The target is a viral head-tail joining protein: MSIFTDAQRKTTEKIQQYGGALRVVRTSPVDEVTGTGGVDTIVGSGKAIQTEYSTRAIDGDKIKVGDKRLLVEASVVLQEDDKVQFAGKIWTVKRIEELNLDGNTRIFAKVQVRA

The starting binder is a nanobody, numbered sequentially along its chain: QVQLQESGGGLVQAGESLRLSCAASGGTLSSYTVGWFRQAPGKEREFVASINWSTGKIYAMDFVKGRFTISRDNSKNTLYLQMNSLKPEDTAVYYCAAVRSRSPEFEAKDYDYWGQGTQVTVSS

Predicted complex (target, then binder):
């Protein structure tokens, strides 16, 4: 077991222990029967820990009041502009910074979200 | 207090369809998110789909895409789950659940009211 695989496991355990449920939500591309749009599909799930941006970091442009930073376990795949459900709200993913020290092993992601 | 009762379960062969019903009594569902969960043997109860009763907004798990359709009939105070192209892995007890919330809820622990469940068994 590499030190990076061990770090991924330990980090995932901590996020799962202290984190809340996160669900990845995507608008359904197809209406099979009724022709109605607007069904949102849960396409992924995992755990995340919520943190706050400091007042100094909030500039009203890139980081706005109310933005949250989520520490998301490695198993969850996200892209900018994906929607996530976390802490009883739907958030839009604004920026993703993945921690990947060896180029192969994703340890976790720091994710900026906005309601 | 809202009370929920499921019906429509049974034994079917793979590829067949079933429609589950959940009748609500003791109040209107207008302030509720109402949905379906299922529990296969030896597994935890998992979210299937939900509808915000007042807005009609639907959320569904990816595994139901193209096969299951959630709907409601406001005049009958009844939630439905149309299940097409059933597979043996859909075998589970299906539960109707409700919560007073405007936000979507996808975890069983977040729902306050539950029906008794109806068994769906899909044979190969």
């Amino acid at each position: 077991m590499s030190i990076f695989t061990d770090a991924q496991r330990k980090t995932t355990e901590k996020i799962q222990q202290y984190g809340g449920a996160l669900r990845v939500v995507r608008t359904s591309p197809v209406d099979e029967v009724t022709g109605t749009g607007g069904v949102d599909t849960i396409v992924g799930s995992g755990k995340a820990i919520q943190t706050e941006y400091s007042t100094r970091a909030i500039d009203g442009d890139k980081i706005k009041v109310g933005d949250k930073r989520l520490l998301v376990e490695a198993s969850v795949v996200l892209q900018e502009d994906d929607k996530v459900q976390f802490a009883g709200k739907i958030w839009t993913v604004k920026r993703i910074e993945e921690l990947n020290l060896d180029g192969n092993t994703r340890i976790f992601a720091k994710v900026q979200v906005r309601a | 207090q809202v009370q929920l009762q499921e019906s429509g379960g049974g034994l079917v062969q793979a590829g067949e369809s079933l429609r589950l019903s959940c009748a609500a009594s003791g109040g209107t569902l207008s302030s509720y998110t109402v949905g379906w969960f299922r529990q296969a043997p030896g597994k935890e109860r998992e979210f299937v789909a939900s509808i915000n009763w007042s807005t009609g907004k639907i959320y569904a798990m990816d595994f139901v895409k193209g096969r299951f359709t959630i709907s409601r009939d406001n005049s009958k105070n009844t939630l439905y789950l149309q299940m097409n192209s059933l597979k043996p892995e859909d075998t589970a007890v299906y539960y109707c659940a409700a919560v007073r919330s405007r936000s979507p809820e996808f975890e069983a622990k977040d729902y306050d009211y539950w029906g008794q469940g109806t068994q769906v068994t899909v044979s190969s």

Every structure and change in binding described here is a computed prediction, and none is a measurement.

## Trial 1

How would p.Tyr59Leu, p.Phe106Ile and p.Glu107Lys change the binder's engagement with the target? Our template, the best design so far, is the starting nanobody. Its CDR2 residue Tyr59 rests on target Val25 and Asp40. In CDR3, Phe106 lies against target Arg23, Ile42 and Gln85, with a backbone hydrogen bond to Arg23, while Glu107 forms a salt bridge with that arginine.

Predicted engagement weakens sharply, and no reliable pose emerges. Losing two rings and reversing a charge could each contribute.

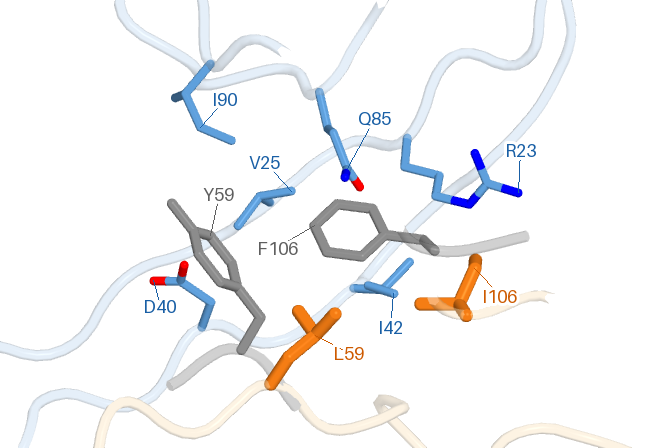
Mutations p.Phe106Ile and p.Tyr59Leu near target Arg23, Val25 and Ile42, with old side chains gray, new ones orange and target residues blue. These views use one predicted model apiece and draw its polar contacts as dashes; a bond that most other predictions lack is treated as absent in the text.

## Trial 2

Would p.Tyr59Lys, p.Ser103Arg and p.Glu107Trp be worth keeping? Besides the tyrosine's packing and the glutamate's salt bridge, they involve Ser103, which hydrogen-bonds to the backbone of target Gly88.

No, predicted binding declines steeply. The binder cannot be placed with confidence. Tryptophan cannot supply a salt bridge, but any of the three mutations could be responsible.

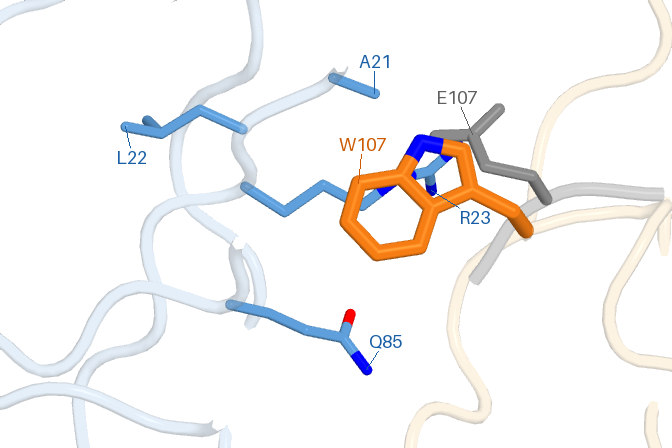
Mutation p.Glu107Trp beside target Ala21, Arg23 and Gln85.

## Trial 3

How should we rate p.Tyr59Val alone, which replaces the ring lying on target Val25 and Asp40?

Most likely very harmful, the prediction says. This one mutation leaves the pose uncertain. Valine is hydrophobic but short, so the site probably needs tyrosine's reach and flat face.

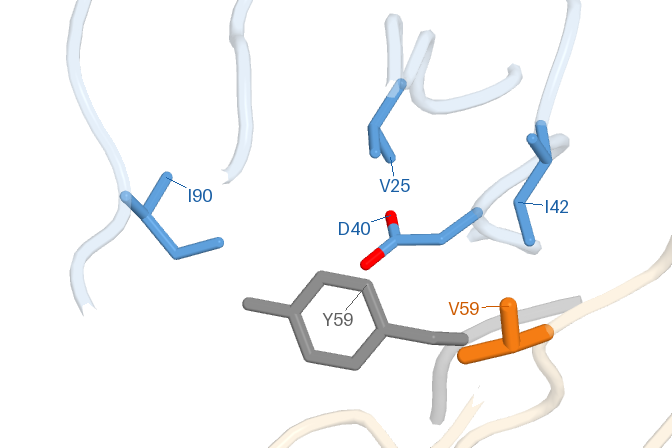
Mutation p.Tyr59Val near target Val25 and Asp40.

## Trial 4

Is p.Phe106Trp likely to harm binding? The template's phenylalanine sits among target Arg23, Ile42 and Gln85.

Yes, the predicted harm is large, with no dependable pose. Being aromatic is apparently not enough: tryptophan's double ring may not fit the space.

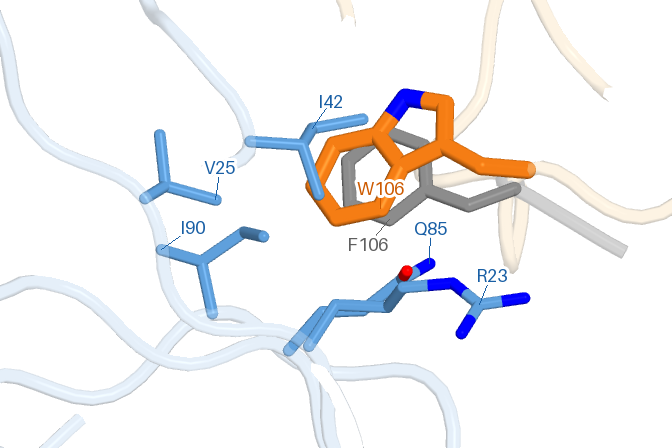
Mutation p.Phe106Trp among target Arg23, Ile42 and Gln85.

## Trial 5

What would p.Lys57Gly, p.Ser103Ala and p.Pro104Lys do to engagement? In CDR2, Lys57 packs and forms a salt bridge with target Asp40, and hydrogen-bonds to the target's Gly38 backbone. Ser103 bonds to target Gly88, and Pro104 rests on target Ile90.

They greatly weaken modelled engagement, leaving no trustworthy pose. Removing two polar side chains and putting a charge beside an isoleucine are all plausible causes.

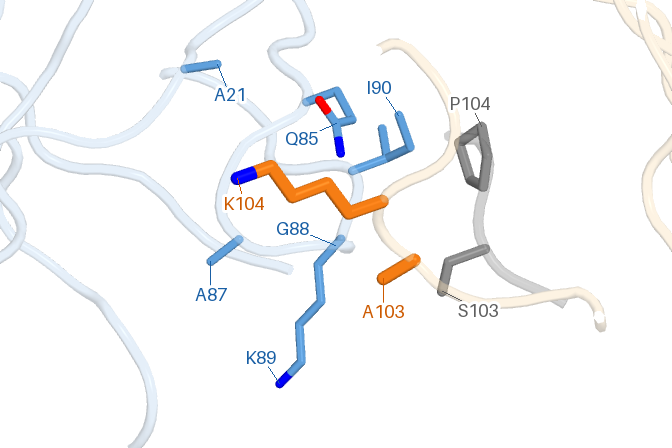
Mutations p.Pro104Lys and p.Ser103Ala, overlaid on the template's pose near target Gly88 and Ile90.

## Trial 6

Would we want to keep p.Lys57Leu, p.Tyr59Trp and p.Pro104Leu? The original residues meet target Gly38 and Asp40, Val25 and Asp40, and Ile90, respectively.

No, computed binding falls a long way, and the pose is unresolved. Extra hydrophobic bulk may crowd the interface, and leucine cannot pair with the target's aspartate.

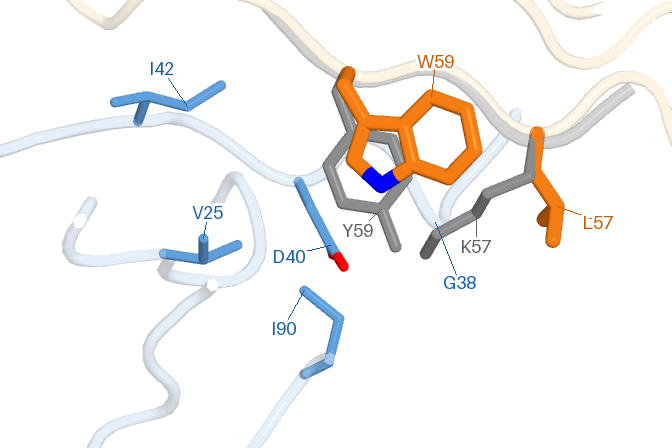
Mutations p.Tyr59Trp and p.Lys57Leu, overlaid on the template's pose near target Val25, Gly38 and Asp40.

## Trial 7

How do p.Ile58Lys, p.Ser103Thr and p.Glu105Arg rate? Ile58, in CDR2, packs against target Val39 and pairs backbone to backbone with target Asp40. Ser103 bonds to target Gly88, while Glu105 has no lasting contact.

They are predicted to be beneficial, and this becomes the template. Lys58 keeps both interactions, Thr103 grazes target Gly88, and Arg105 brushes target Gln85 and Gly88. Lys57 loses its bond to target Gly38. These contacts do not explain the gain, and no single mutation can take credit.

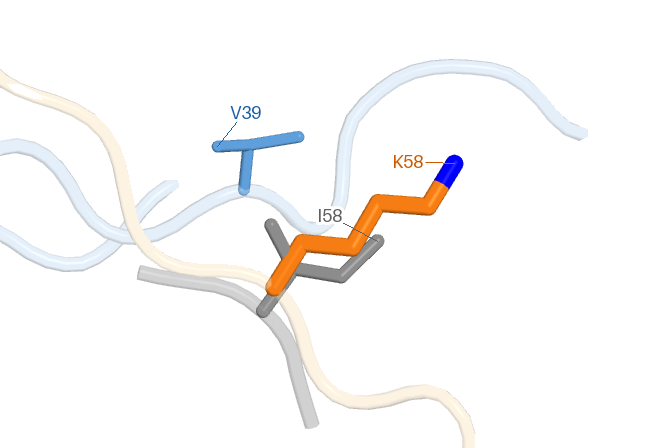
Mutation p.Ile58Lys beside target Val39.

## Trial 8

Should we expect harm from p.Lys57Arg, p.Lys58Ile and p.Tyr59Leu? These neighbours hold, in order, the salt bridge to target Asp40, the contacts with target Val39 and the Asp40 backbone, and the packing on target Val25 and Asp40.

Yes, the prediction is far worse, without a credible pose. Arginine preserves the charge and isoleucine restores the starting residue, so trial 3 makes the lost tyrosine our main suspect.

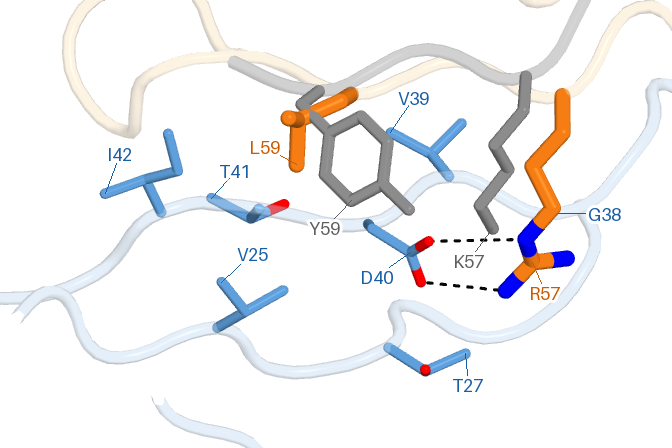
Mutations p.Tyr59Leu and p.Lys57Arg near target Val25, Gly38 and Asp40.

## Trial 9

How would engagement respond to p.Arg105Tyr, p.Phe106Thr and p.Glu107Val? Arg105 only skims target Gln85 and Gly88. Phe106 contacts target Arg23, Val25, Ile42 and Gln85, and Glu107 touches target Ala21 while pairing with Arg23.

Predicted engagement is much weaker, and no pose is convincing. Target Arg23 loses both its aromatic neighbour and its acidic partner, which may be why.

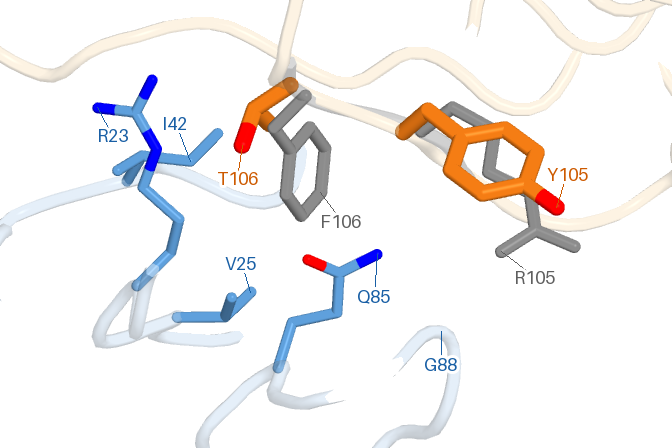
Mutations p.Phe106Thr and p.Arg105Tyr, overlaid on the template's pose near target Arg23, Ile42 and Gln85.

## Trial 10

Are p.Ser101Gly, p.Pro104Val and p.Lys109Tyr, all in CDR3, worth adopting? Ser101 and Lys109 make no steady contact. Pro104 rests on target Ile90, and its backbone hydrogen-bonds to target Gln85.

Yes, predicted binding improves, and all three enter the template. Val104 keeps proline's contacts, adds packing on target Gln85 and gains a backbone bond with target Gly88. Gly101 makes no contact, and Tyr109 grazes target Ala21. Tyr59 now reaches target Ile90, while Phe106 leaves target Val25. Valine has the backbone NH that proline lacks, an attractive explanation, though it is not tested alone.

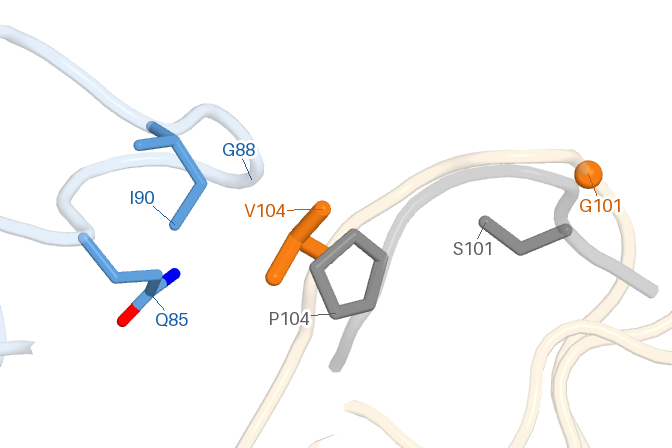
Mutations p.Pro104Val and p.Ser101Gly, with target Gln85, Gly88 and Ile90.

## Trial 11

What rating do p.Lys57Ser, p.Val99Ile and p.Val104Gly deserve? Lys57 pairs with target Asp40, Val99 in CDR3 has no steady contact, and Val104 engages target Gln85, Gly88 and Ile90.

Very harmful, according to the prediction. Ser57 and Ile99 make no lasting contact, and Gly104 only skims target Gln85 and Ile90. Phe106 regains target Val25, but Tyr59, Thr103 and Glu107 lose their links to target Ile90, Gly88 and Ala21, respectively. The missing salt bridge and a looser CDR3 probably both matter.

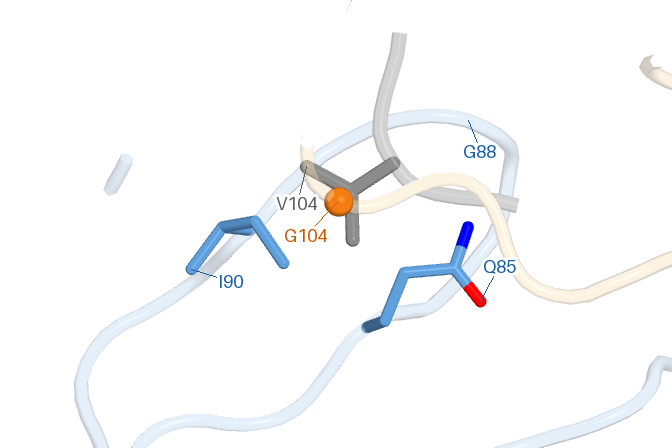
Mutation p.Val104Gly near target Gln85, Gly88 and Ile90.

## Trial 12

Are p.Thr103Ile, p.Val104Trp and p.Tyr109Phe likely to hurt? Thr103 hydrogen-bonds to the target's Gly88 backbone, Val104 fits against target Gln85 and Ile90, and Tyr109 lightly touches target Ala21.

Yes, a large loss is predicted, with no reliable placement. Tryptophan may be too big for valine's niche, and isoleucine lacks threonine's hydroxyl.

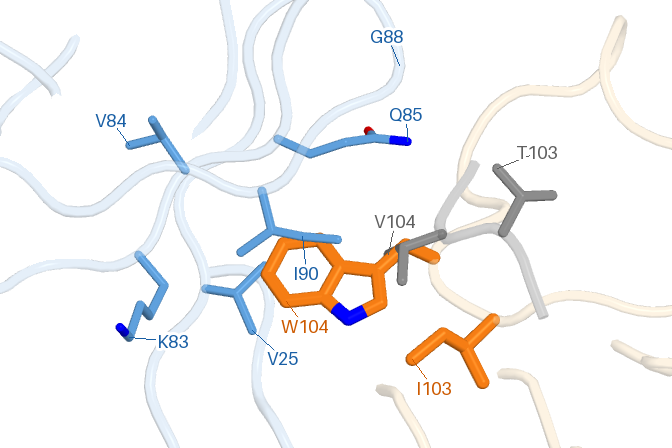
Mutations p.Val104Trp and p.Thr103Ile near target Gln85, Gly88 and Ile90.

## Trial 13

How would p.Tyr59Glu, p.Phe106Asn and p.Glu107Leu alter engagement? Tyr59 covers target Val25, Asp40 and Ile90, Phe106 meets target Arg23, Ile42 and Gln85, and Glu107 contacts target Ala21 and Arg23.

They weaken it severely in the model, leaving the pose undetermined. Polar groups probably suit these largely hydrophobic sites poorly, and Glu59 could repel target Asp40.

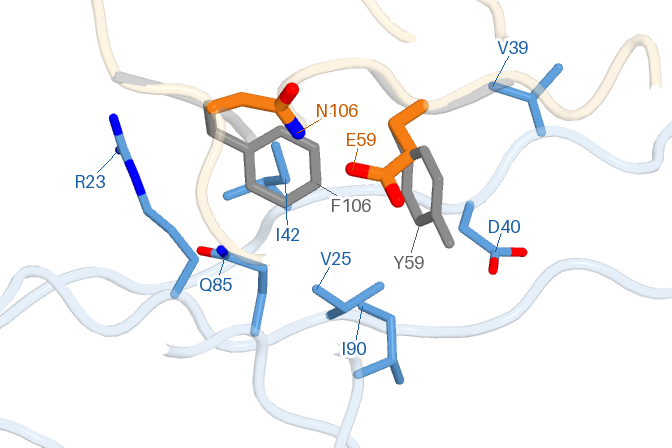
Mutations p.Phe106Asn and p.Tyr59Glu, overlaid on the template's pose near target Arg23, Val25, Asp40 and Ile42.

## Trial 14

Would p.Lys57Ser, p.Lys58Ile and p.Arg100Thr earn a place? The two lysines work along target Val39 and Asp40, while Arg100 in CDR3 has no steady contact.

No, expected binding drops heavily, and no secure pose is found. Three positive charges disappear, including the partner of target Asp40, but this trial cannot separate their effects.

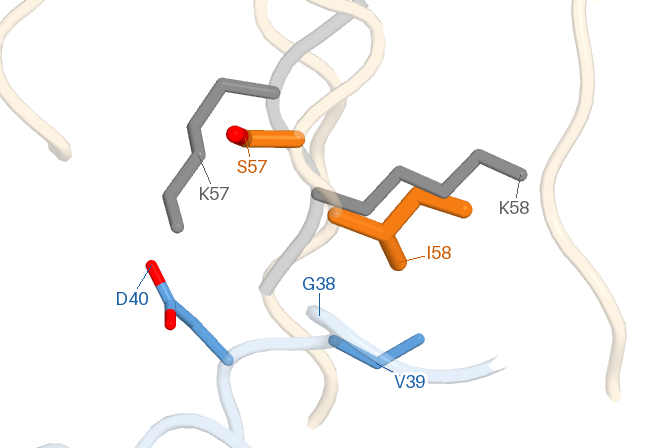
Mutations p.Lys58Ile and p.Lys57Ser beside target Gly38, Val39 and Asp40.

## Trial 15

How does p.Arg100Thr rate by itself, given that the arginine has no lasting hold on the target?

It is predicted to be beneficial and joins the template. Thr100 makes no steady contact either. Thr103 trades its hydrogen bond to target Gly88 for packing, and Phe106 loses its backbone bond to target Arg23. The contacts offer no clear explanation; perhaps the loop settles differently. The loss in trial 14 now points toward the lysine mutations.

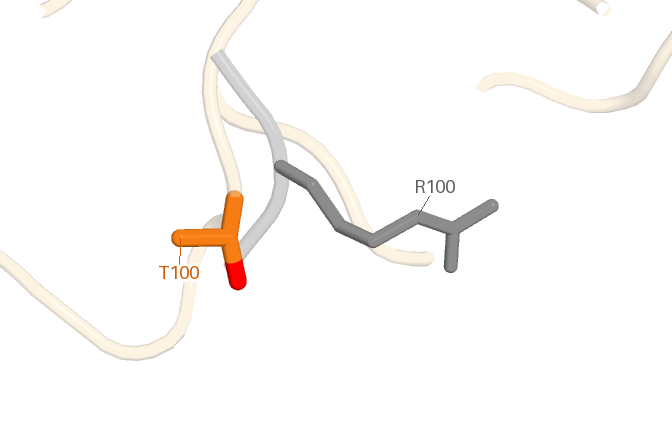
Mutation p.Arg100Thr, with no target residue close enough to draw.

## Trial 16

Is harm likely from p.Ser54Asp, p.Lys58Ile and p.Thr103Asn? Ser54 in CDR2 makes no steady contact, Lys58 meets target Val39 and the Asp40 backbone, and Thr103 rests on target Gly88.

Yes, predicted binding is worse, though less drastically than in the earlier losses. Ile58 and Asn103 keep the same contacts and Asp54 adds none, so contacts do not account for it. A more negative CDR2 might be less welcome near target Asp40.

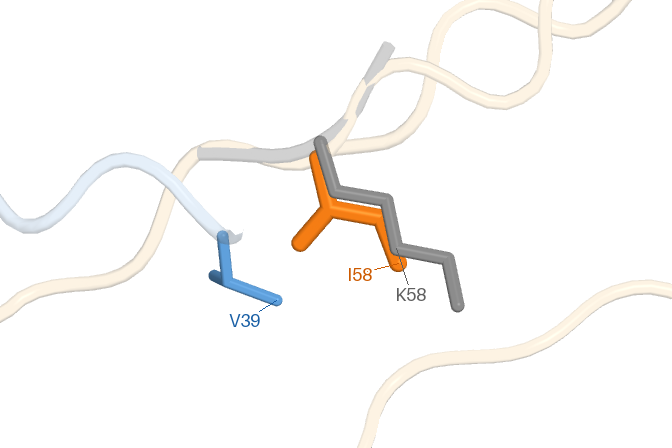
Mutation p.Lys58Ile beside target Val39.

## What the target wants

The best design is the template from trial 15: QVQLQESGGGLVQAGESLRLSCAASGGTLSSYTVGWFRQAPGKEREFVASINWSTGKKYAMDFVKGRFTISRDNSKNTLYLQMNSLKPEDTAVYYCAAVTGRTVRFEAYDYDYWGQGTQVTVSS

It carries p.Ile58Lys, p.Arg100Thr, p.Ser101Gly, p.Ser103Thr, p.Pro104Val, p.Glu105Arg and p.Lys109Tyr. Its predicted binding is far better than the start's, and its modelled interface is confident.

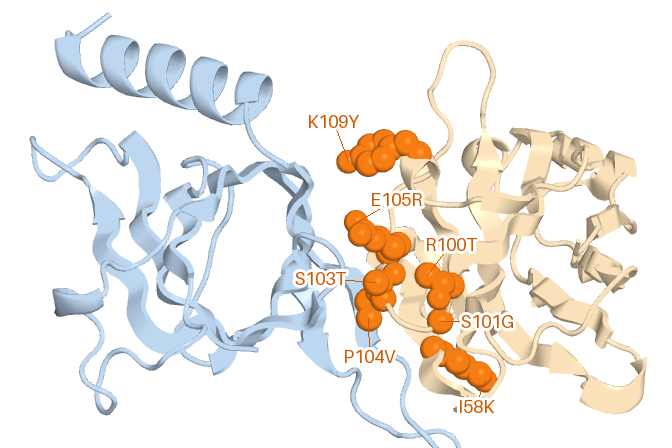
The final complex, with the target pale blue, the binder pale orange and side chains that differ from the start as orange spheres.

The predictions favor a binder that lies along target residues 39 to 43. Binder Lys58, Ala60 and Asp62 pair their backbones with target Asp40 and Ile42, while framework Phe47 and Met61 pack on Ile42, although the framework is never varied.

The clearest preferences are for binder Tyr59, over target Val25, Asp40 and Ile90, and binder Phe106, against target Arg23, Ile42 and Gln85. Each fares badly when replaced alone. The predictions also favor a positive side chain at binder position 57 for target Asp40 and a negative one at 107 for target Arg23, though these are only mutated alongside others. Near target Gln85, Gly88 and Ile90, the favored binder has a small threonine at 103 and a compact, hydrophobic valine at 104.

On this computed evidence, avoid shrinking or enlarging the two rings, breaking the salt bridges, or putting glycine or a bulky side chain at 104. Positions around these anchors, even one without contacts such as 100, offer more room for predicted gains.